Designing a minibinder against a TfoX N-terminal domain

A tryptophan on a strand, with a phenylalanine and several methionines nearby, marks this site on a TfoX N-terminal domain-containing protein from Hyphomicrobiales. The binder is a helical protein of 70 residues. All structures and outcomes here come from computation, and none is measured.

Target sequence: MGVSETAKALFDKLVHQQGDKLGVDVGKMLHADALRVAGKGFAFATGDRIVMKLPKERIDELEGEGVGERMTMGSGLKQRTMREWIAIPCDEDEACLELADEARRFVQSL

Starting binder: SNVVEGLEDDEIYEAMFDLMVDGDHKKFDKAIKYLKKKGKRALLEEILEPTKEVDAKSKFVKKLKKALAQ

Predicted starting complex, target first:
Amino acid sequence: MGVSETAKALFDKLVHQQGDKLGVDVGKMLHADALRVAGKGFAFATGDRIVMKLPKERIDELEGEGVGERMTMGSGLKQRTMREWIAIPCDEDEACLELADEARRFVQSL
Amino acid sequence: SNVVEGLEDDEIYEAMFDLMVDGDHKKFDKAIKYLKKKGKRALLEEILEPTKEVDAKSKFVKKLKKALAQ
Repeated sequence: MGVSETAKALFDKLVHQQGDKLGVDVGKMLHADALRVAGKGFAFATGDRIVMKLPKERIDELEGEGVGERMTMGSGLKQRTMREWIAIPCDEDEACLELADEARRFVQSL
Repeated sequence: SNVVEGLEDDEIYEAMFDLMVDGDHKKFDKAIKYLKKKGKRALLEEILEPTKEVDAKSKFVKKLKKALAQ
């Protein structure tokens, strides 16, 4: 539900990293803030993870490398996978910094 | 135009999630209106339940509840 102190701190680092890029801002989403480019969200924090929007094939690669897990919503038999969102543990701060730049470029290209 | 028009249910679900991350209440409202017109109430229920678990007090939850109460 909420956002841990560590995930919040890492998200704030991402905001600082991305904040001078053209069209980037922070906006309100459900329970937290999201980084957006031209009004489209590309990263947010939840629990102990940073969630980022990336191409499906890129997420396949990252899951195979053990970097993160594709995000799901709901539970049990009603669970749905978010094909273009990956959740990365917030202790992977170097990966999150690199992937946030990738996510911004991906979402900007849409 | 409506971001969910012409999409299959899984694609609609993901598009609605994206709109919530974007904070785009206007497009979310238009999508709800379209989905109601197309008889997709069961899909709106499927979107509502996990969204409530994340943030029951959000405006997105209120909009979904209002749409389903009509």

Each variant is compared with the parent sequence, the best design so far, which stays the same unless a change is explicitly kept.

What happens when binder Ser58, a loop residue grazing target Leu30, changes to Met? The change is expected to hurt. Met58 only brushes target His31, and although binder Glu46 gains packing on target Lys78, contacts with target Leu30, Met71 and Gly74 are lost elsewhere. The longer side chain may shift the fit.

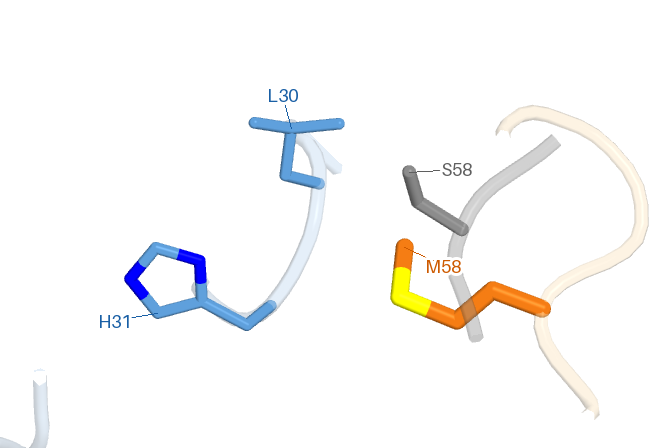
Ser58 to Met near target Leu30 and His31, with the old binder laid onto the new pose, the old side chain gray, the new one orange and target residues blue. Throughout, dashed lines are the polar contacts of just the one model drawn; a bond that most other predictions lack is treated as absent in the text.

In the first helix, binder Glu14 lies against target Met82 and Arg83 and forms a salt bridge with the arginine. How does Glu14 to Leu fare? It is inferior by the score. Leucine retains the packing but cannot pair with a charge, which probably explains the decline.

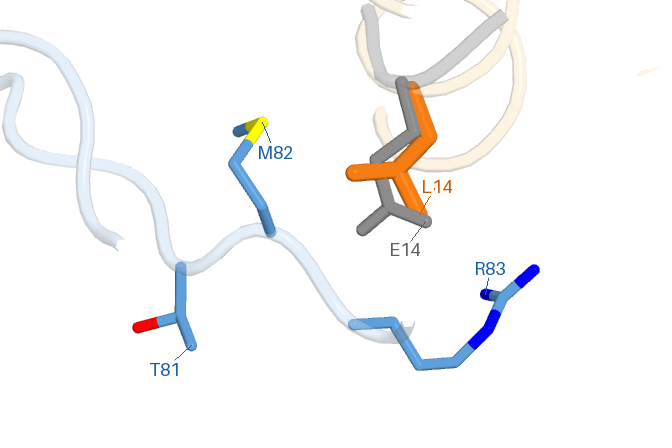
Glu14 to Leu, with target Thr81, Met82 and Arg83.

What about Phe17 to Tyr, where the binder's first helix meets target Phe44, Met71, Met73, Met82 and Trp85? The calculation strongly disfavors it. Tyr17 keeps Met73, Met82 and Trp85 but loses the other two. In this parent sequence, the added hydroxyl may sit awkwardly among nonpolar neighbors.

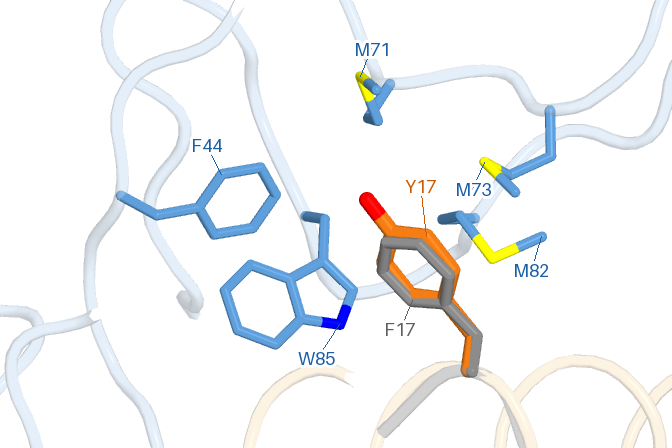
Phe17 to Tyr, with target Phe44, Met71, Met73, Met82 and Trp85.

Binder Glu53, in the third helix, just reaches target Met1. What does Glu53 to Asn do? The score is about level. Asn53 has no steady target contact, and there was apparently little to lose.

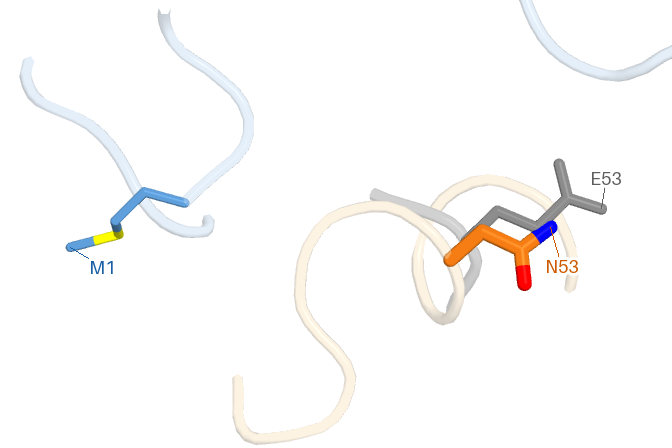
Glu53 to Asn beside target Met1.

How does Leu43 to Val affect the same helix, where the binder's leucine skims target Arg80? It is expected to hurt. Val43 makes no lasting target contact, and binder Tyr13 loses target Met73. Leucine may help position neighboring residues, and valine is also less suited to a helix.

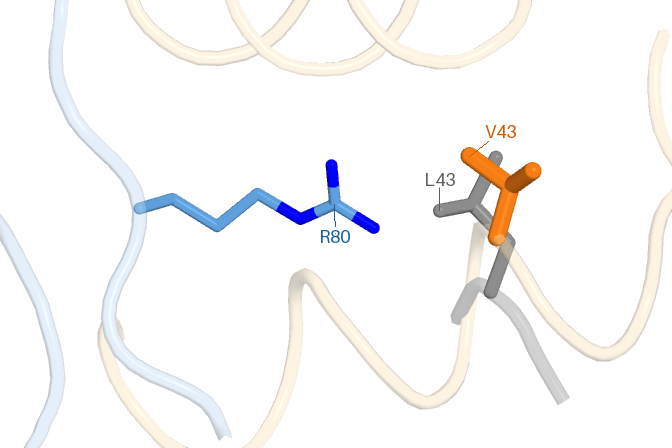
Leu43 to Val near target Arg80.

Binder Glu46, also in the third helix, forms a salt bridge with target Arg80. What follows from Glu46 to Val? The variant is far inferior by the score. Valine only grazes the arginine, and the binder loses contacts with target Met71 and Leu30. The charge pair probably anchors this helix.

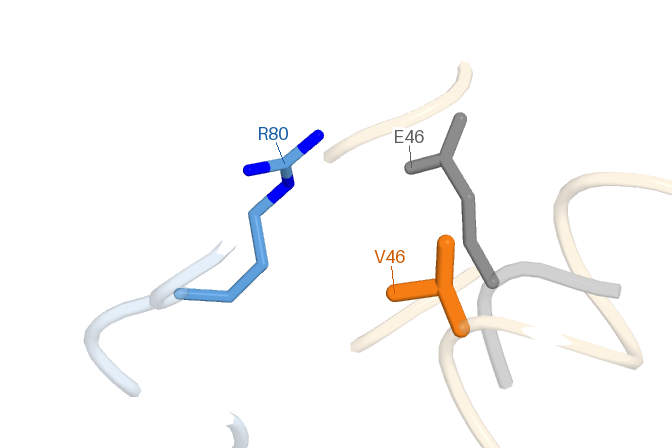
Glu46 to Val beside target Arg80.

What if binder Glu14, the partner of target Met82 and Arg83, changes to Thr? This is expected to hurt a great deal. Thr14 holds no steady target contact, so both packing and salt bridge disappear. It is probably too short to reach, and its branching suits a helix poorly.

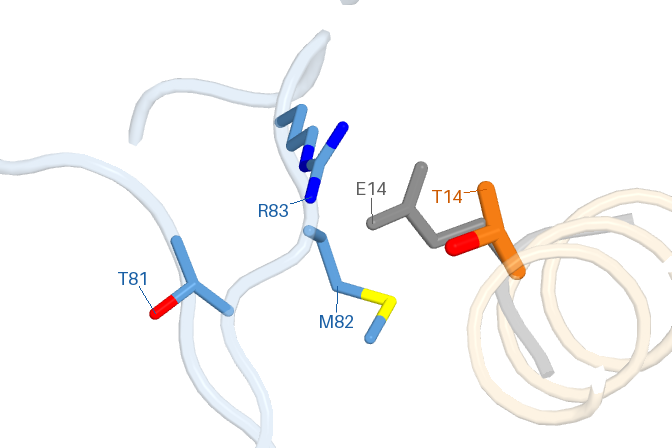
Glu14 to Thr, with target Thr81, Met82 and Arg83.

Binder Tyr13 rests on target Met73, Arg80 and Met82 from the first helix. How is Tyr13 to Gln judged? The calculation disfavors it. Gln13 packs against Arg80 and hydrogen bonds to it, but leaves both methionines, while binder Asp10 loses its salt bridge to Arg80. A broad ring seems to cover this patch better.

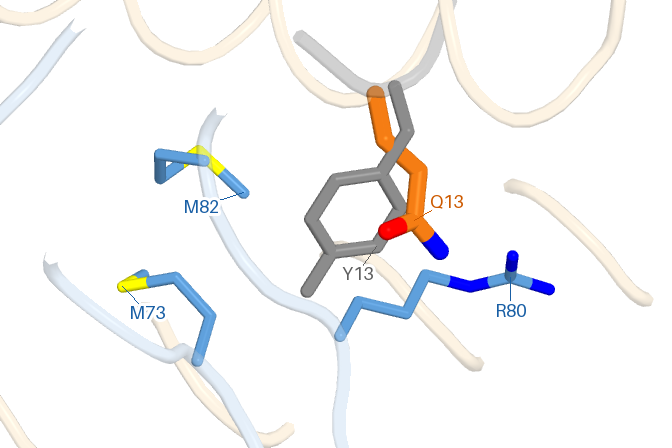
Tyr13 to Gln, with target Met73, Arg80 and Met82.

And Glu14 to Ser, again at the binder position facing target Met82 and Arg83? It is inferior by the score. Serine makes only glancing contact with target Thr81, Met82 and Arg83, and binder Asp18 comes close to the like-charged target Glu84. As with leucine and threonine, losing the long acidic side chain is the likely cost.

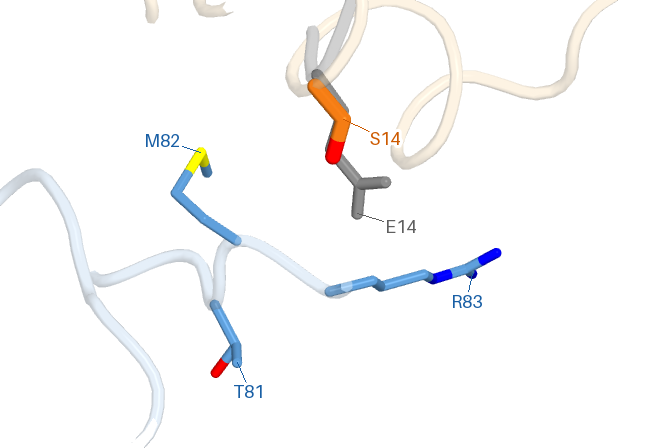
Glu14 to Ser, with target Thr81, Met82 and Arg83.

What does Phe17 to Gly do to a binder whose ring sits among target Phe44, Trp85 and three methionines? The change is expected to hurt severely. No reliable bound arrangement emerges. Glycine presumably empties the hydrophobic center and loosens the helix.

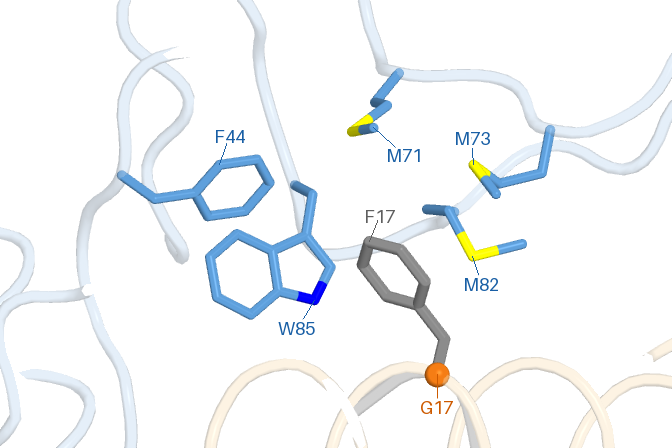
Phe17 to Gly, laid onto the earlier design's pose, with target Phe44, Met71, Met73, Met82 and Trp85.

Binder Asp9, in the first helix, lightly touches target Arg80. What comes of Asp9 to Lys? The calculation disfavors it. Lys9 finds no steady partner, and packing on target Met71 and Met73 thins elsewhere. A positive charge may be unwelcome near the arginine, though no direct contact shows this.

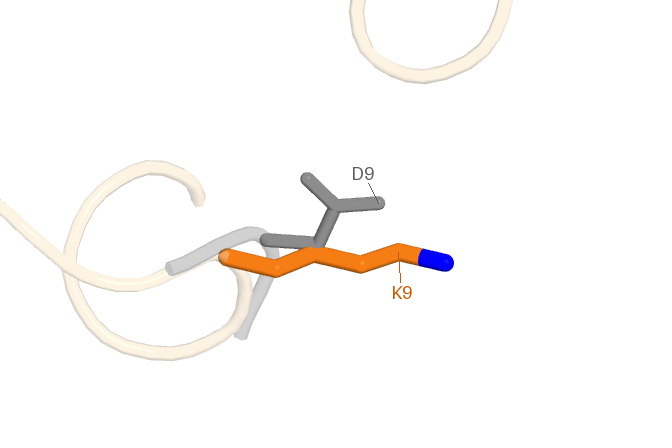
Asp9 to Lys, with no target residue close enough to draw.

Further along that helix, binder Asp22 lies against target Lys40, with backbone hydrogen bonds to target Arg36 and Gly41. How does Asp22 to Lys compare? It is far inferior by the score. The binder can no longer be placed with confidence. A long, positive side chain probably suits this snug, basic spot badly.

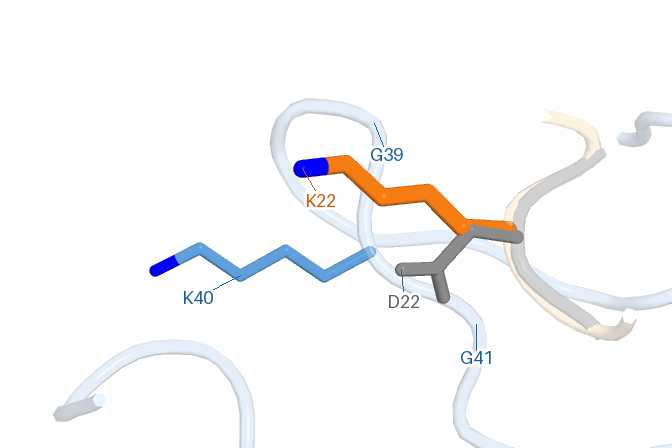
Asp22 to Lys, with target Gly39, Lys40 and Gly41.

What about Asp22 to Ser, at the same binder contact with target Arg36, Lys40 and Gly41? The calculation favors it, and it enters the parent sequence. Ser22 preserves all three interactions, although binder Met20 loses target Leu30. A small polar residue seems sufficient without a negative charge, but the contacts do not explain the gain.

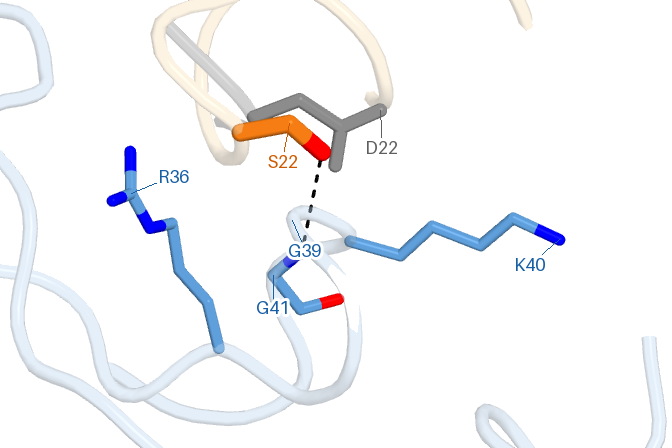
Asp22 to Ser, with target Arg36, Gly39, Lys40 and Gly41.

Binder Pro50, in the third helix, now packs on target Gly74. What is the effect of Pro50 to His? It is expected to help, and the parent sequence now carries both Ser22 and His50. Histidine lies against target Met73, Gly74 and Gln79 and hydrogen bonds to the backbone of target Lys78. Binder Glu53 gains hydrogen bonds to target Ser75, and binder Glu46 adds packing on target Arg80. The polar ring appears to secure this target loop, and removing proline may also steady the helix.

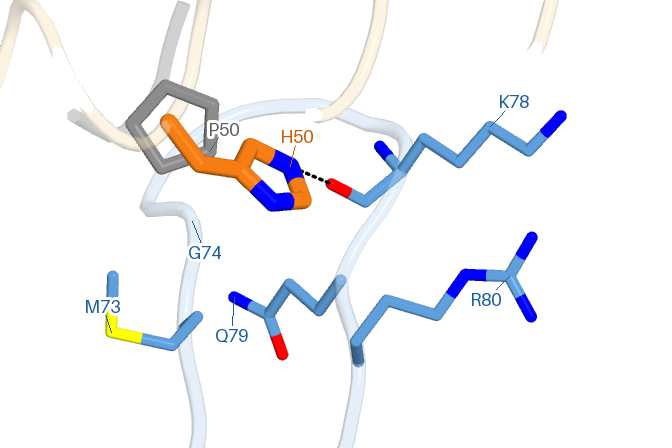
Pro50 to His, with target Met73, Gly74, Lys78, Gln79 and Arg80.

How does Phe17 to Tyr fare in this parent sequence, where the binder's ring touches target Phe44, Met73, Met82 and Trp85? The calculation rates it about even, and Phe17 stays. Tyrosine again loses Phe44, while binder Val54 gains target Met73. That gain may compensate, and there is no longer a Met71 contact to lose. The cost of a change evidently can depend on the surrounding sequence.

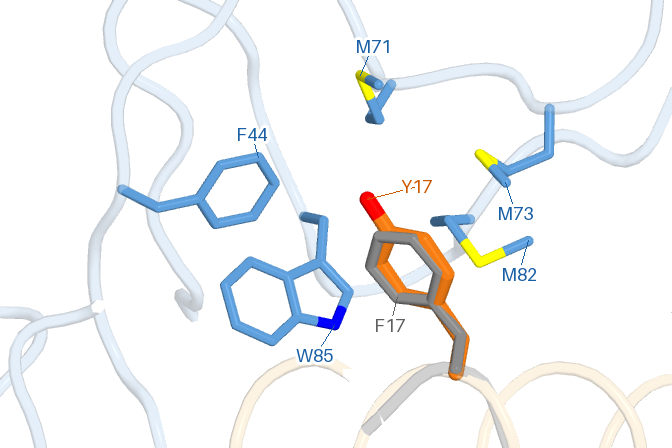
Phe17 to Tyr in the updated parent sequence, with target Phe44, Met71, Met73, Met82 and Trp85.

Binder His50 contacts target Met73, Gly74, Gln79 and the Lys78 backbone. What does His50 to Phe bring? The calculation strongly disfavors it. Phe50 retains only Met73, and the binder loses other packing on target Met73, Arg80 and Leu30. Histidine's ring nitrogens probably matter, since phenylalanine cannot supply the hydrogen bond.

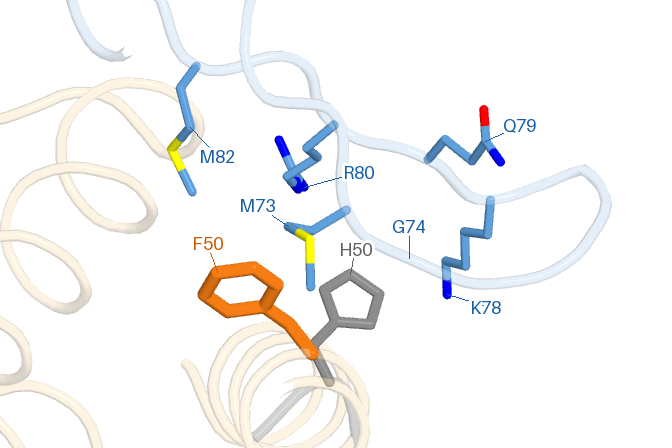
His50 to Phe, with target Met73, Gly74, Lys78, Gln79, Arg80 and Met82.

In the first helix, binder Glu11 now forms a salt bridge with target Arg83. How does Glu11 to Met rank? It is expected to make little difference. Met11 merely brushes the arginine, suggesting that this charge pair adds little, perhaps because binder Glu14 also engages Arg83.

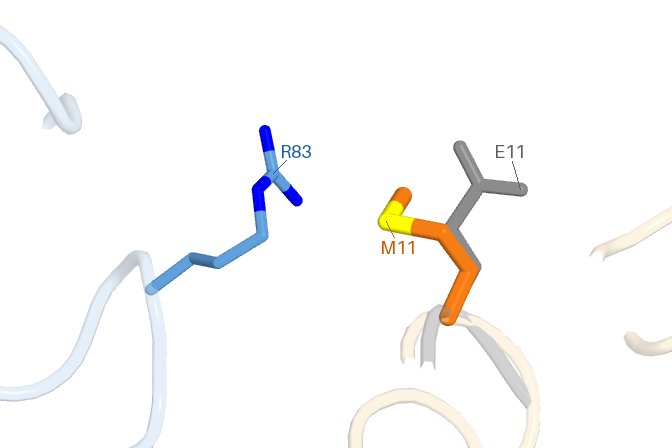
Glu11 to Met beside target Arg83.

What of Ala31 to Ser, at a position in the binder's second helix with no steady target contact? The score is essentially unchanged. Ser31 also stays clear of the target, which probably explains the indifference.

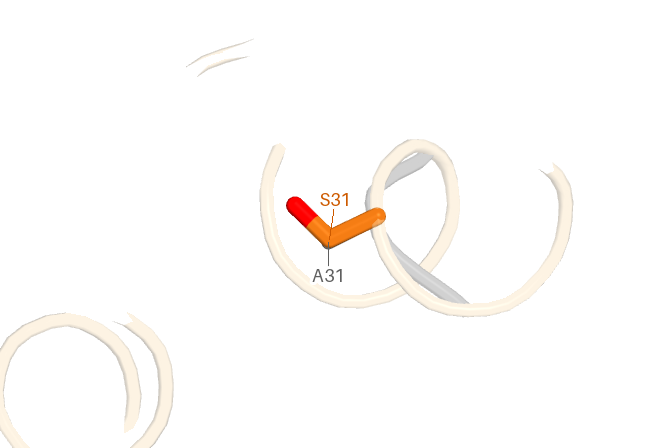
Ala31 to Ser, with no target residue close enough to draw.

The best design overall carries Asp22 to Ser and Pro50 to His. It is far superior to the start by the score, and its interface is predicted with confidence.

Final binder: SNVVEGLEDDEIYEAMFDLMVSGDHKKFDKAIKYLKKKGKRALLEEILEHTKEVDAKSKFVKKLKKALAQ

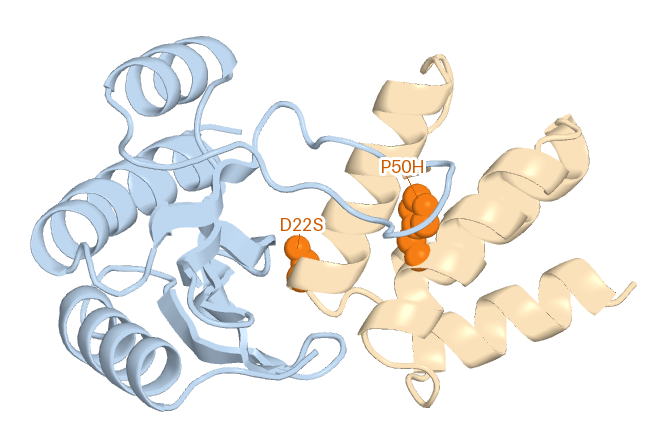
The final complex, with the target pale blue, the binder pale orange and the side chains that differ from the start as orange spheres.

The predictions favor an aromatic core: binder Phe17 against target Phe44, Met73, Met82 and Trp85, with binder Tyr13 covering Met73, Arg80 and Met82. They prefer glutamate at binder position 46 to pair with target Arg80, and at position 14, which in the final model packs on target Met82, Arg83 and Trp85 and hydrogen bonds to the Arg83 and Glu84 backbone. Position 22 does best with a small polar side chain beside target Gly41, and position 50 with a ring that can hydrogen bond to the target Lys78 backbone. Binder Asp18 pairs with target Lys53, binder Val21 packs on target Phe44 and Trp85, and binder Thr51, Val54, Asp55 and Phe60 surround target Leu30, though none of these is varied.

The predictions argue against lysine at binder positions 9 and 22, loss of the rings at 13 and 17, short or nonpolar replacements at 14, valine at 43 or 46, phenylalanine at 50 and methionine at 58. Tyrosine at 17 is at best neutral.